The starting design was a 126-residue nanobody modelled against a PadR family transcriptional regulator from Stappiaceae, possibly just one domain of that protein. All structures and binding effects here were computed, and none has been checked by experiment.

Target sequence: MKDGVASSDSIQVQLKKGALELCVLAMLSRKESYAYEISSALAEAVGIGESTIYPLMRRMQKEGLVKSRLVESSNGPSRKYYTLTHAGRQRLEQQTRDWRAFMTSVNHILGDSR

Starting nanobody: EVQLVESGGGLVQAGDSLRLSCTASGRTRSILAVAWFRQAPGKEREFVSVIDVVDGDTDYADSVRGRFSISADSAKNTVYLQMNSLKPEDTAVYYCAVSREFDYDTVPDPEEYDHWGQGTQVTVSS

Co-folded model of the target and the binder:
């Protein structure tokens, strides 16, 4: 039972990570953002923190899904600002369709008759 | 305005090492990407390496991967290119360039860089 709690936490993290790229793509499609803004929104919505979001952003940039620009601040250090690339928008469309199809299938199996 | 000064070039023998420096001054607060390019006589300028000076991410041209290493010292506003196992084919003028943007698809493209140094000559004899 004690090990099940630790195992359950790990599984919950894995499930959240499976949708996390999609969430970031969706947020950036609506508004270009600093990494801190993305991290804050996802911490609020799904409980995923900076330690996961910053490496994800770097990976997404290496995959060509986002690009970054350094923006000066008058009262602090400059910060990275992210936007979607064309490839990022295409990935968003593909992943949105796949996610919705998957969720429909899962809900059917779980017995949601609606 | 940004000023870039390269240094560390010279004449060496094949197999030797050199370390190039690129020091930035002026309006440096928006510099995100610092890249090295090189131009051999009669050839077009080619990408060598790039670093994201905020996150430390790097990339290299295939011709130098494993032999060259790029690094940054933000306290000195300086980026280094450590060049090991030098070959005569590495002979070129080496330029540093900076951009406020970082996009892995476009960092090899010289037209994506706003400011350039004057270059430093590296000559590798056989």
């Amino acid at each position: 039972m004690k090990d099940g709690v630790a195992s359950s936490d790990s599984i919950q993290v894995q499930l959240k990570k499976g949708a996390l790229e999609l969430c970031v793509l969706a947020m950036l499609s609506r508004k270009e953002s600093y990494a801190y803004e993305i991290s804050s929104a996802l911490a609020e919505a799904v409980g995923i923190g900076e330690s996961t979001i910053y490496p994800l952003m770097r990976r997404m940039q290496k995959e060509g899904l986002v690009k970054s620009r350094l923006v000066e601040s008058s009262n602090g250090p400059s910060r990275k600002y992210y936007t979607l690339t064309h490839a990022g928008r295409q990935r968003l469309e593909q992943q949105t369709r796949d996610w919705r199809a998957f969720m429909t299938s899962v809900n059917h199996i779980l017995g949601d008759s609606r | 305005e940004v000023q870039l000064v390269e240094s560390g070039g010279g004449l060496v023998q094949a197999g030797d090492s050199l370390r190039l420096s690129c020091t930035a001054s002026g309006r440096t607060r928006s510099i995100l990407a610092v890249a090295w390019f090189r131009q051999a006589p009669g050839k077009e300028r080619e990408f060598v390496s790039v670093i994201d000076v905020v996150d430390g991410d790097t990339d290299y041209a295939d011709s130098v991967r494993g032999r060259f290493s790029i690094s940054a010292d933000s306290a000195k506003n300086t980026v280094y290119l450590q060049m090991n196992s030098l070959k005569p084919e590495d002979t070129a003028v080496y330029y540093c360039a900076v951009s406020r943007e970082f996009d892995y698809d476009t960092v090899p493209d010289p037209e994506e860089y706003d400011h350039w140094g004057q270059g430093t000559q590296v000559t590798v004899s056989s």

Residues are numbered sequentially along each chain, without an antibody numbering scheme.

The nanobody sat on a positively charged patch made of a helix, neighbouring strands and a loop. In CDR1, L32 lay against the target's strand residues S68, R69, L70 and K80. Nearby, the binder's R27, R29 and S30 met E72 in the target loop, with R27 forming a salt bridge. CDR2 supplied negative charge: D52 and D55 paired with target K80, and D57 with target R58 on the helix, while V54 rested on target L70.

CDR3 ran along a strand, with backbone hydrogen bonds from R100 to target L70 and from F102 to target S68. Its E101 and D103 lay against target R69 and K67 respectively, and its Y104 against target Q61 and K62. Each variant was built on and compared with the best design so far, called the reference.

## Variant 1: position 102

Replacing F with S at position 102 in CDR3 sharply reduced predicted binding. The phenylalanine had been hydrogen bonded to target S68 through its backbone, and with serine the complex could not be modelled reliably. Serine can make the same backbone bond, so the side chain probably mattered too, perhaps by shielding that bond from water or supporting the loop.

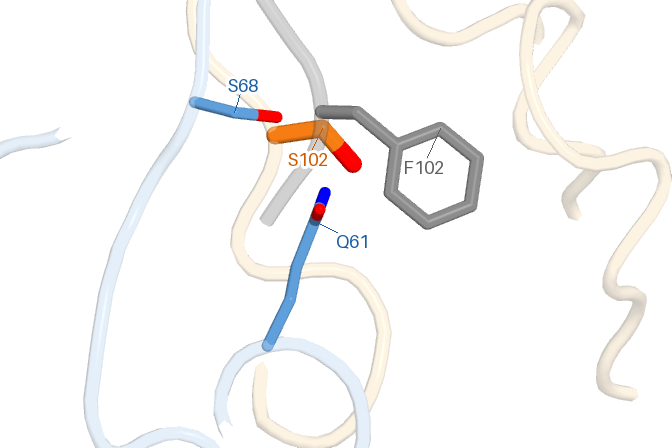
F to S at binder position 102 near target Q61 and S68, with the old side chain in gray, the new one in orange and target residues in blue. In every panel, a dashed line is a polar contact in that particular model; the text goes by what most predictions agree on, which may be fewer bonds.

## Variant 2: position 32

With L to W at position 32 in CDR1, computed binding went down steeply. Leucine had nestled among target S68, R69, L70 and K80, whereas the tryptophan variant found no convincing placement. A large, rigid indole may simply not have fitted the space against these strands.

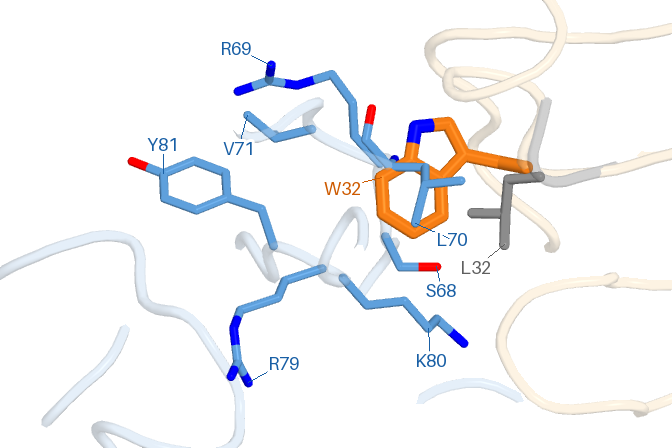
L to W at binder position 32, laid onto the earlier design's pose, with target S68, R69, L70, V71, R79, K80 and Y81.

## Variant 3: positions 27 and 100

R to S at position 27 together with R to Y at position 100 was predicted to weaken binding. In CDR1, serine gave up the salt bridge to target E72 and made no lasting contact. In CDR3, tyrosine removed a positive charge close to target R69, but it only grazed S68, R69 and L70, and the backbone bond to L70 was gone.

The binder's E101 also came off target R69, although its D55 settled against K80 and its F102 gained a backbone hydrogen bond to Q61. Either the lost salt bridge or the loosened strand pairing could have been responsible.

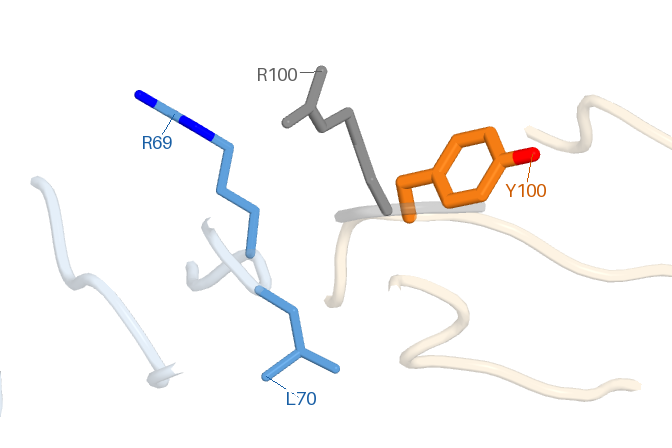
R to Y at binder position 100, with target R69 and L70.

## Variant 4: positions 57 and 102

Combining D to Y at position 57 with F to N at position 102 made the modelled interaction far weaker. The aspartate had paired with target R58 and the phenylalanine's backbone with target S68, but this variant had no dependable pose. A small polar residue at 102 echoed the earlier serine, though the missing charge at 57 could also have contributed.

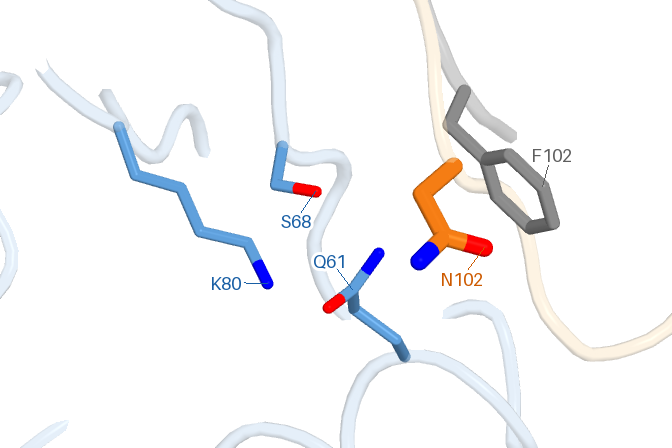
F to N at binder position 102, with target Q61, S68 and K80.

## Variant 5: position 57

On its own, D to N at position 57 in CDR2 was predicted to be harmful. The salt bridge to target R58 gave way to glancing contact with R58, Q61 and K80. Elsewhere, the binder's D55 gained packing on K80 and its F102 a backbone hydrogen bond to Q61, without making up the loss. Asparagine is nearly the same size as aspartate, which suggested that the negative charge was what suited this basic patch.

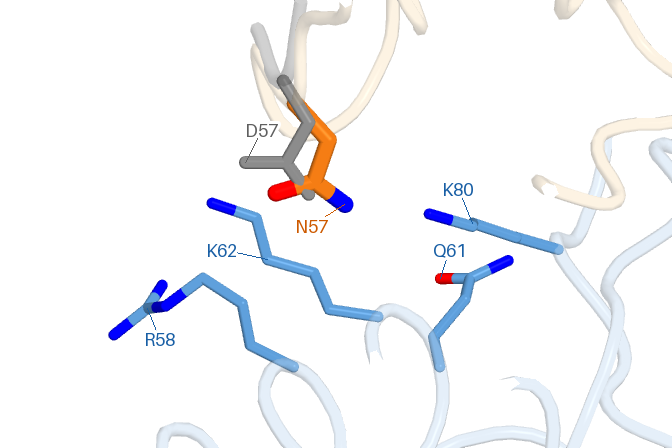
D to N at binder position 57, with target R58, Q61, K62 and K80.

## Variant 6: position 107

Predicted binding was reduced by V to Y at position 107 in CDR3. Neither residue held any steady contact with the target. The differences appeared in CDR2, where D57 gained a salt bridge to target K62 and D55 lost its backbone hydrogen bond to target R58. The larger ring may have shifted the loops indirectly, but the contacts offered no clear explanation.

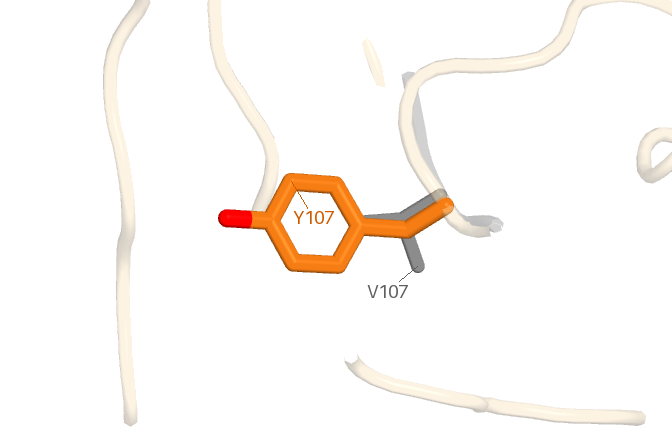
V to Y at binder position 107, with no target residue close enough to be drawn.

## Variant 7: position 102

F to Y at position 102 improved predicted binding. Tyrosine kept the backbone bond to target S68 and also packed against Q61 on the helix. The binder's D52 gained a hydrogen bond to that glutamine, while its Y104 moved off it. Tyrosine retains the bulk of phenylalanine, and its more polar tip plausibly suited the surroundings of Q61. This variant became the reference.

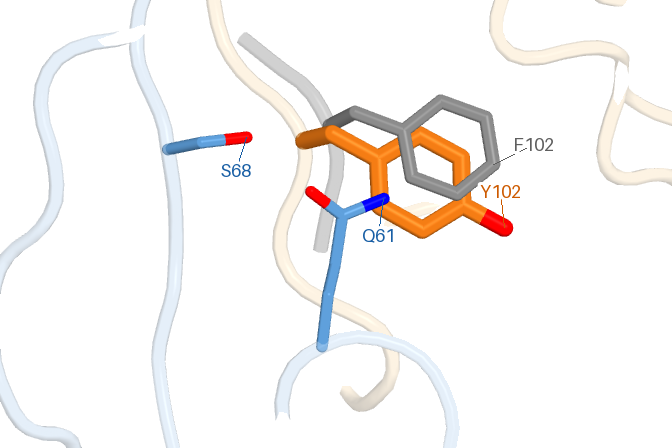
F to Y at binder position 102, with target Q61 and S68.

## Variant 8: positions 100 and 102

When R to Y at position 100 was paired with Y to H at position 102, computed binding fell a long way. In the reference, these residues had made the backbone bonds to target L70 and S68, with their side chains against R69 and Q61. The variant could not be placed with confidence. Histidine is smaller and more polar than tyrosine, but Y100 had also appeared in an earlier setback, so neither replacement could be singled out.

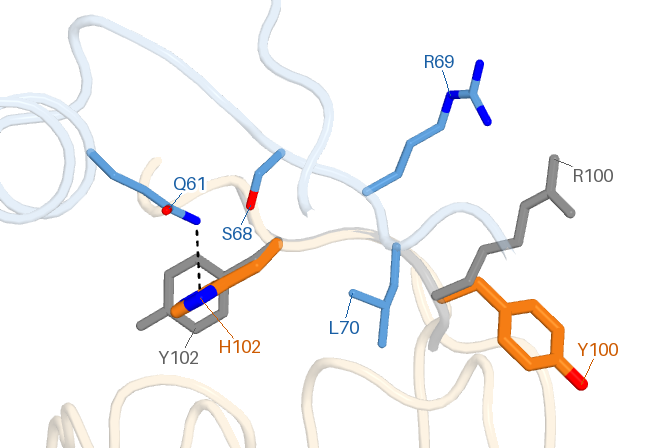
Y to H at binder position 102 and R to Y at position 100, with target Q61, S68, R69 and L70.

## Variant 9: positions 102 and 109

Y to L at position 102 plus D to L at position 109 left predicted binding essentially unchanged. L102 kept the backbone bond to target S68 and exchanged packing on Q61 for a backbone hydrogen bond to it. The binder's Y104 returned to Q61, and its D52 lost its bond there. Position 109 stayed clear of the target with either residue.

At least in this pairing, 102 did not need a ring, and a sizeable hydrophobic side chain seemed enough. The reference kept its tyrosine.

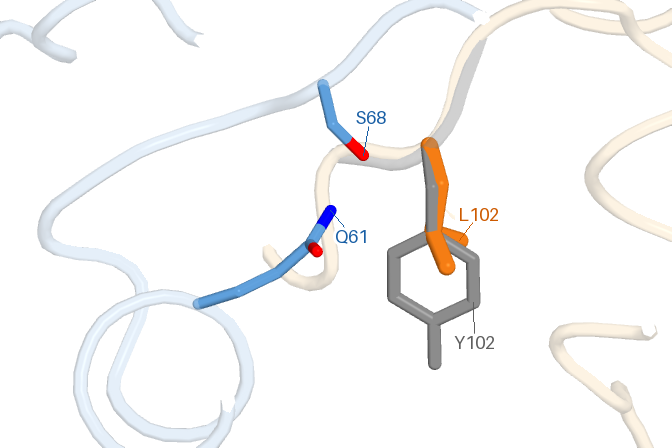
Y to L at binder position 102, with target Q61 and S68.

## Variant 10: position 105

D to N at position 105 in CDR3 was predicted to strengthen binding. Aspartate had made no stable contact, whereas asparagine hydrogen bonded to the backbone of G64, in the target loop following the helix. An amide can donate a hydrogen bond to a backbone carbonyl, which a charged carboxylate cannot, and this probably explained the gain. The same replacement had been unfavourable at 57, where the aspartate had a charged partner. N105 was carried into the new reference.

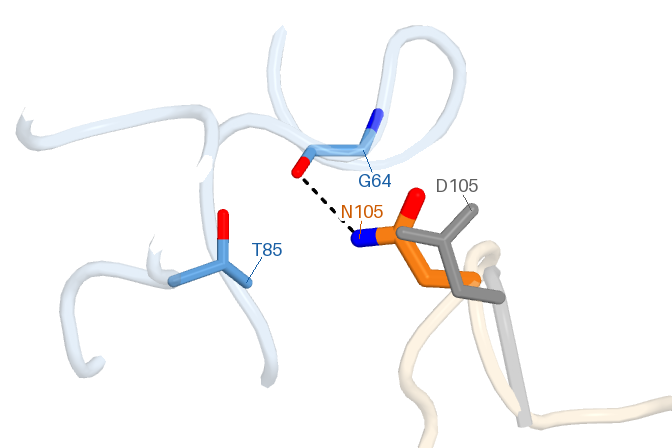
D to N at binder position 105, with target G64 and T85.

## Variant 11: position 32

The modelled interaction became much weaker with L to T at position 32. Threonine hydrogen bonded to the backbone of target L70 but lost leucine's packing across S68, R69, L70 and K80. Other contacts went with it: the binder's R29 lost its backbone bond to S78, its S30 left E72, and its R100 no longer lay against R69.

Taken with the tryptophan result, this suggested a site that needed close nonpolar filling, for which a hydrogen bond was a poor substitute.

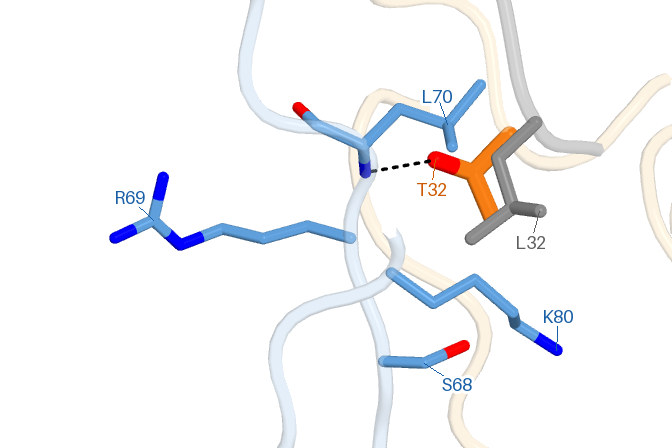
L to T at binder position 32, with target S68, R69, L70 and K80.

## Variant 12: position 104

Y to W at position 104 in CDR3 lowered computed binding. In the reference, tyrosine had rested on target K62 and G64, while tryptophan lay on Q61 and K62. The binder's E101 gained packing and a salt bridge with target K67, yet the net effect was still unfavourable. The wider ring may have sat less well at the end of the helix, though the contacts did not settle this.

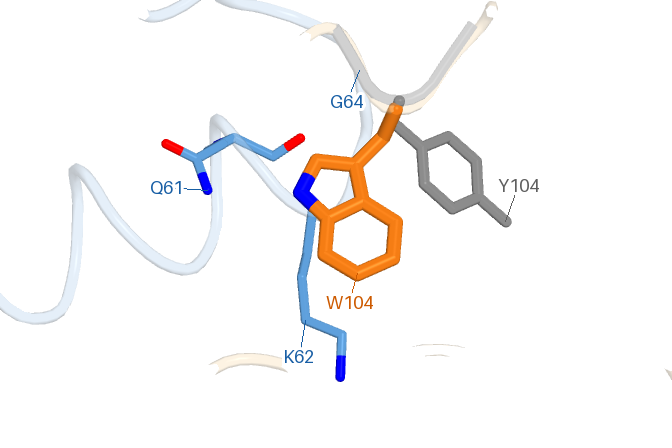
Y to W at binder position 104, with target Q61, K62 and G64.

## Variant 13: positions 58 and 104

T to P at position 58 along with Y to H at position 104 was predicted to be helpful. In CDR2, threonine's backbone had hydrogen bonded to target K62, which proline merely brushed. Histidine gave up the contact with G64 but packed on K62 and hydrogen bonded to its backbone. The binder's E101 again gained packing and a salt bridge with target K67.

Proline might have stiffened CDR2, and histidine might have suited the end of the helix, but this variant could not separate the two. Both replacements entered the reference.

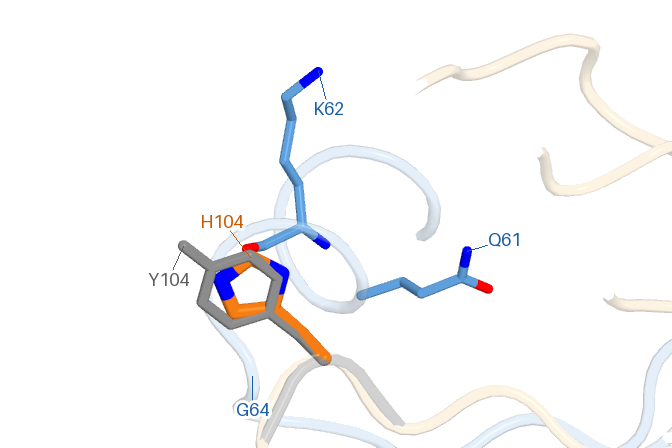
Y to H at binder position 104, with target Q61, K62 and G64.

## Variant 14: position 100

R to T at position 100 made no appreciable difference to predicted binding. Threonine preserved the backbone bond to target L70 while shedding both the packing against R69 and the like-charge approach to it. Those effects may have cancelled, leaving the backbone pairing as this position's main contribution. Arginine stayed in the reference.

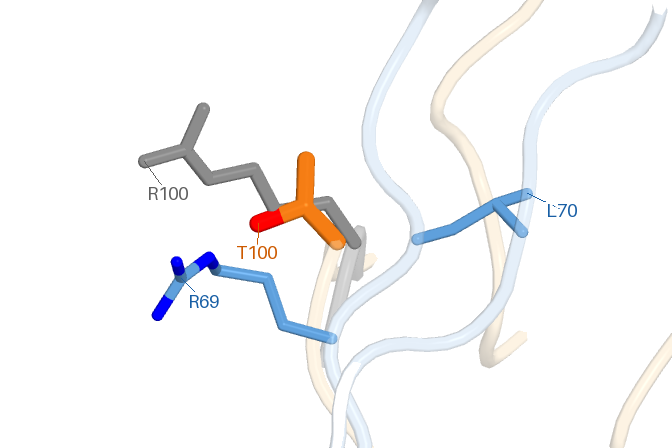
R to T at binder position 100, with target R69 and L70.

## Variant 15: position 104

Reversing H to Y at position 104 was predicted to be harmless. Tyrosine lay against target G64 in place of histidine's packing and hydrogen bond at K62. Since the two were about equivalent with P58 present, the gain in variant 13 more likely came from the proline, although its faint contact did not show how. The reference retained H104.

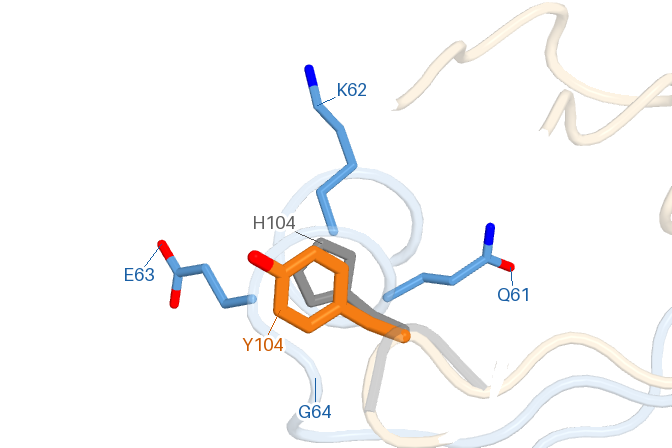
H to Y at binder position 104, with target Q61, K62, E63 and G64.

## Variant 16: positions 32 and 57

Computed binding dropped heavily with L to Y at position 32 and D to E at position 57. Leucine had filled its site on the target strands and aspartate had paired with target R58, but no trustworthy pose emerged for the variant. Glutamate kept the charge, so the bulky ring at 32 was the likelier cause, in line with tryptophan. An effect of the longer acid could not be excluded.

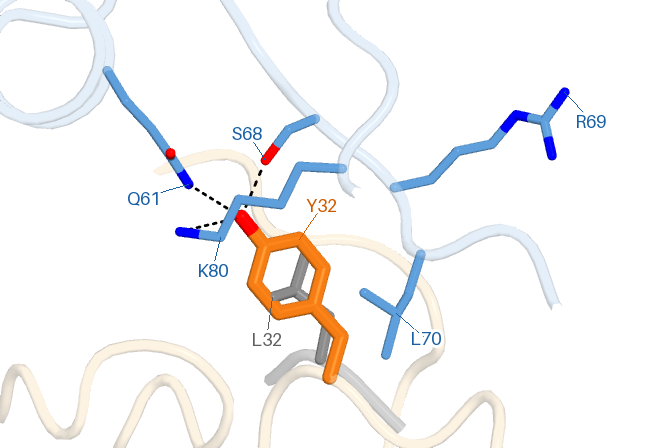
L to Y at binder position 32, with target Q61, S68, R69, L70 and K80.

## Variant 17: positions 100 and 109

With R to T at position 100 and D to Y at position 109, the modelled interaction stayed about as strong. Threonine again held the backbone bond to target L70 without arginine's contact with R69, and neither residue at 109 engaged the target. In CDR1, R29 lost its hydrogen bond to the backbone of target G76 and S30 came off target E72, at little apparent cost. Neither replacement was kept.

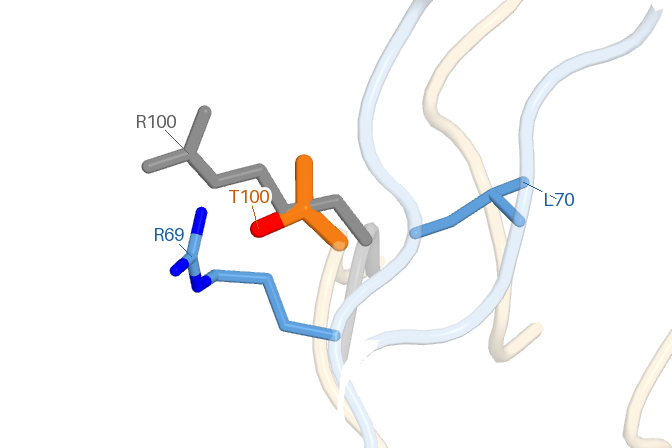
R to T at binder position 100, with target R69 and L70.

## What the predictions favour

The best design overall was variant 13, which carried T to P at position 58, F to Y at position 102, Y to H at position 104 and D to N at position 105. Its interface was modelled with confidence, and its predicted binding was far better than that of the starting design.

Final nanobody: EVQLVESGGGLVQAGDSLRLSCTASGRTRSILAVAWFRQAPGKEREFVSVIDVVDGDPDYADSVRGRFSISADSAKNTVYLQMNSLKPEDTAVYYCAVSREYDHNTVPDPEEYDHWGQGTQVTVSS

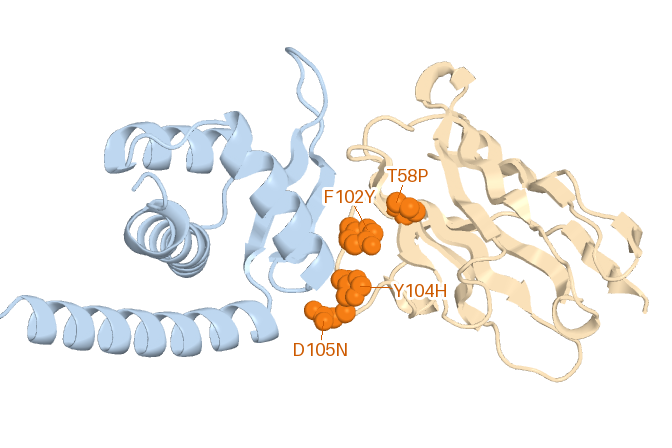
The whole final complex, with the target in pale blue, the binder in pale orange and the side chains that differ from the start as orange spheres.

The predictions favoured a binder anchored on the target's strands, with leucine at 32 filling the space against S68, R69, L70 and K80, and with the backbone at 100 and 102 paired to L70 and S68. Position 100 accepted arginine or threonine. Position 102 did best with a substantial, largely hydrophobic side chain, either tyrosine or apparently leucine.

Around that core, the models favoured acids facing the target's basic residues, most clearly D57 opposite R58. The binder's D52 and D55 paired with K80 and its E101 with K67, though these were never varied. Near the end of the target helix, the preferences were a neutral hydrogen bond donor at 105 for the G64 backbone, histidine or tyrosine at 104, and probably proline at 58. Position 109 appeared tolerant.

The predictions argued against an aromatic or small polar residue at 32, a small polar residue at 102, loss of the charge at 57, tryptophan at 104 and tyrosine at 107. Tyrosine at 100 also looked best avoided, though it was only ever tried alongside another replacement.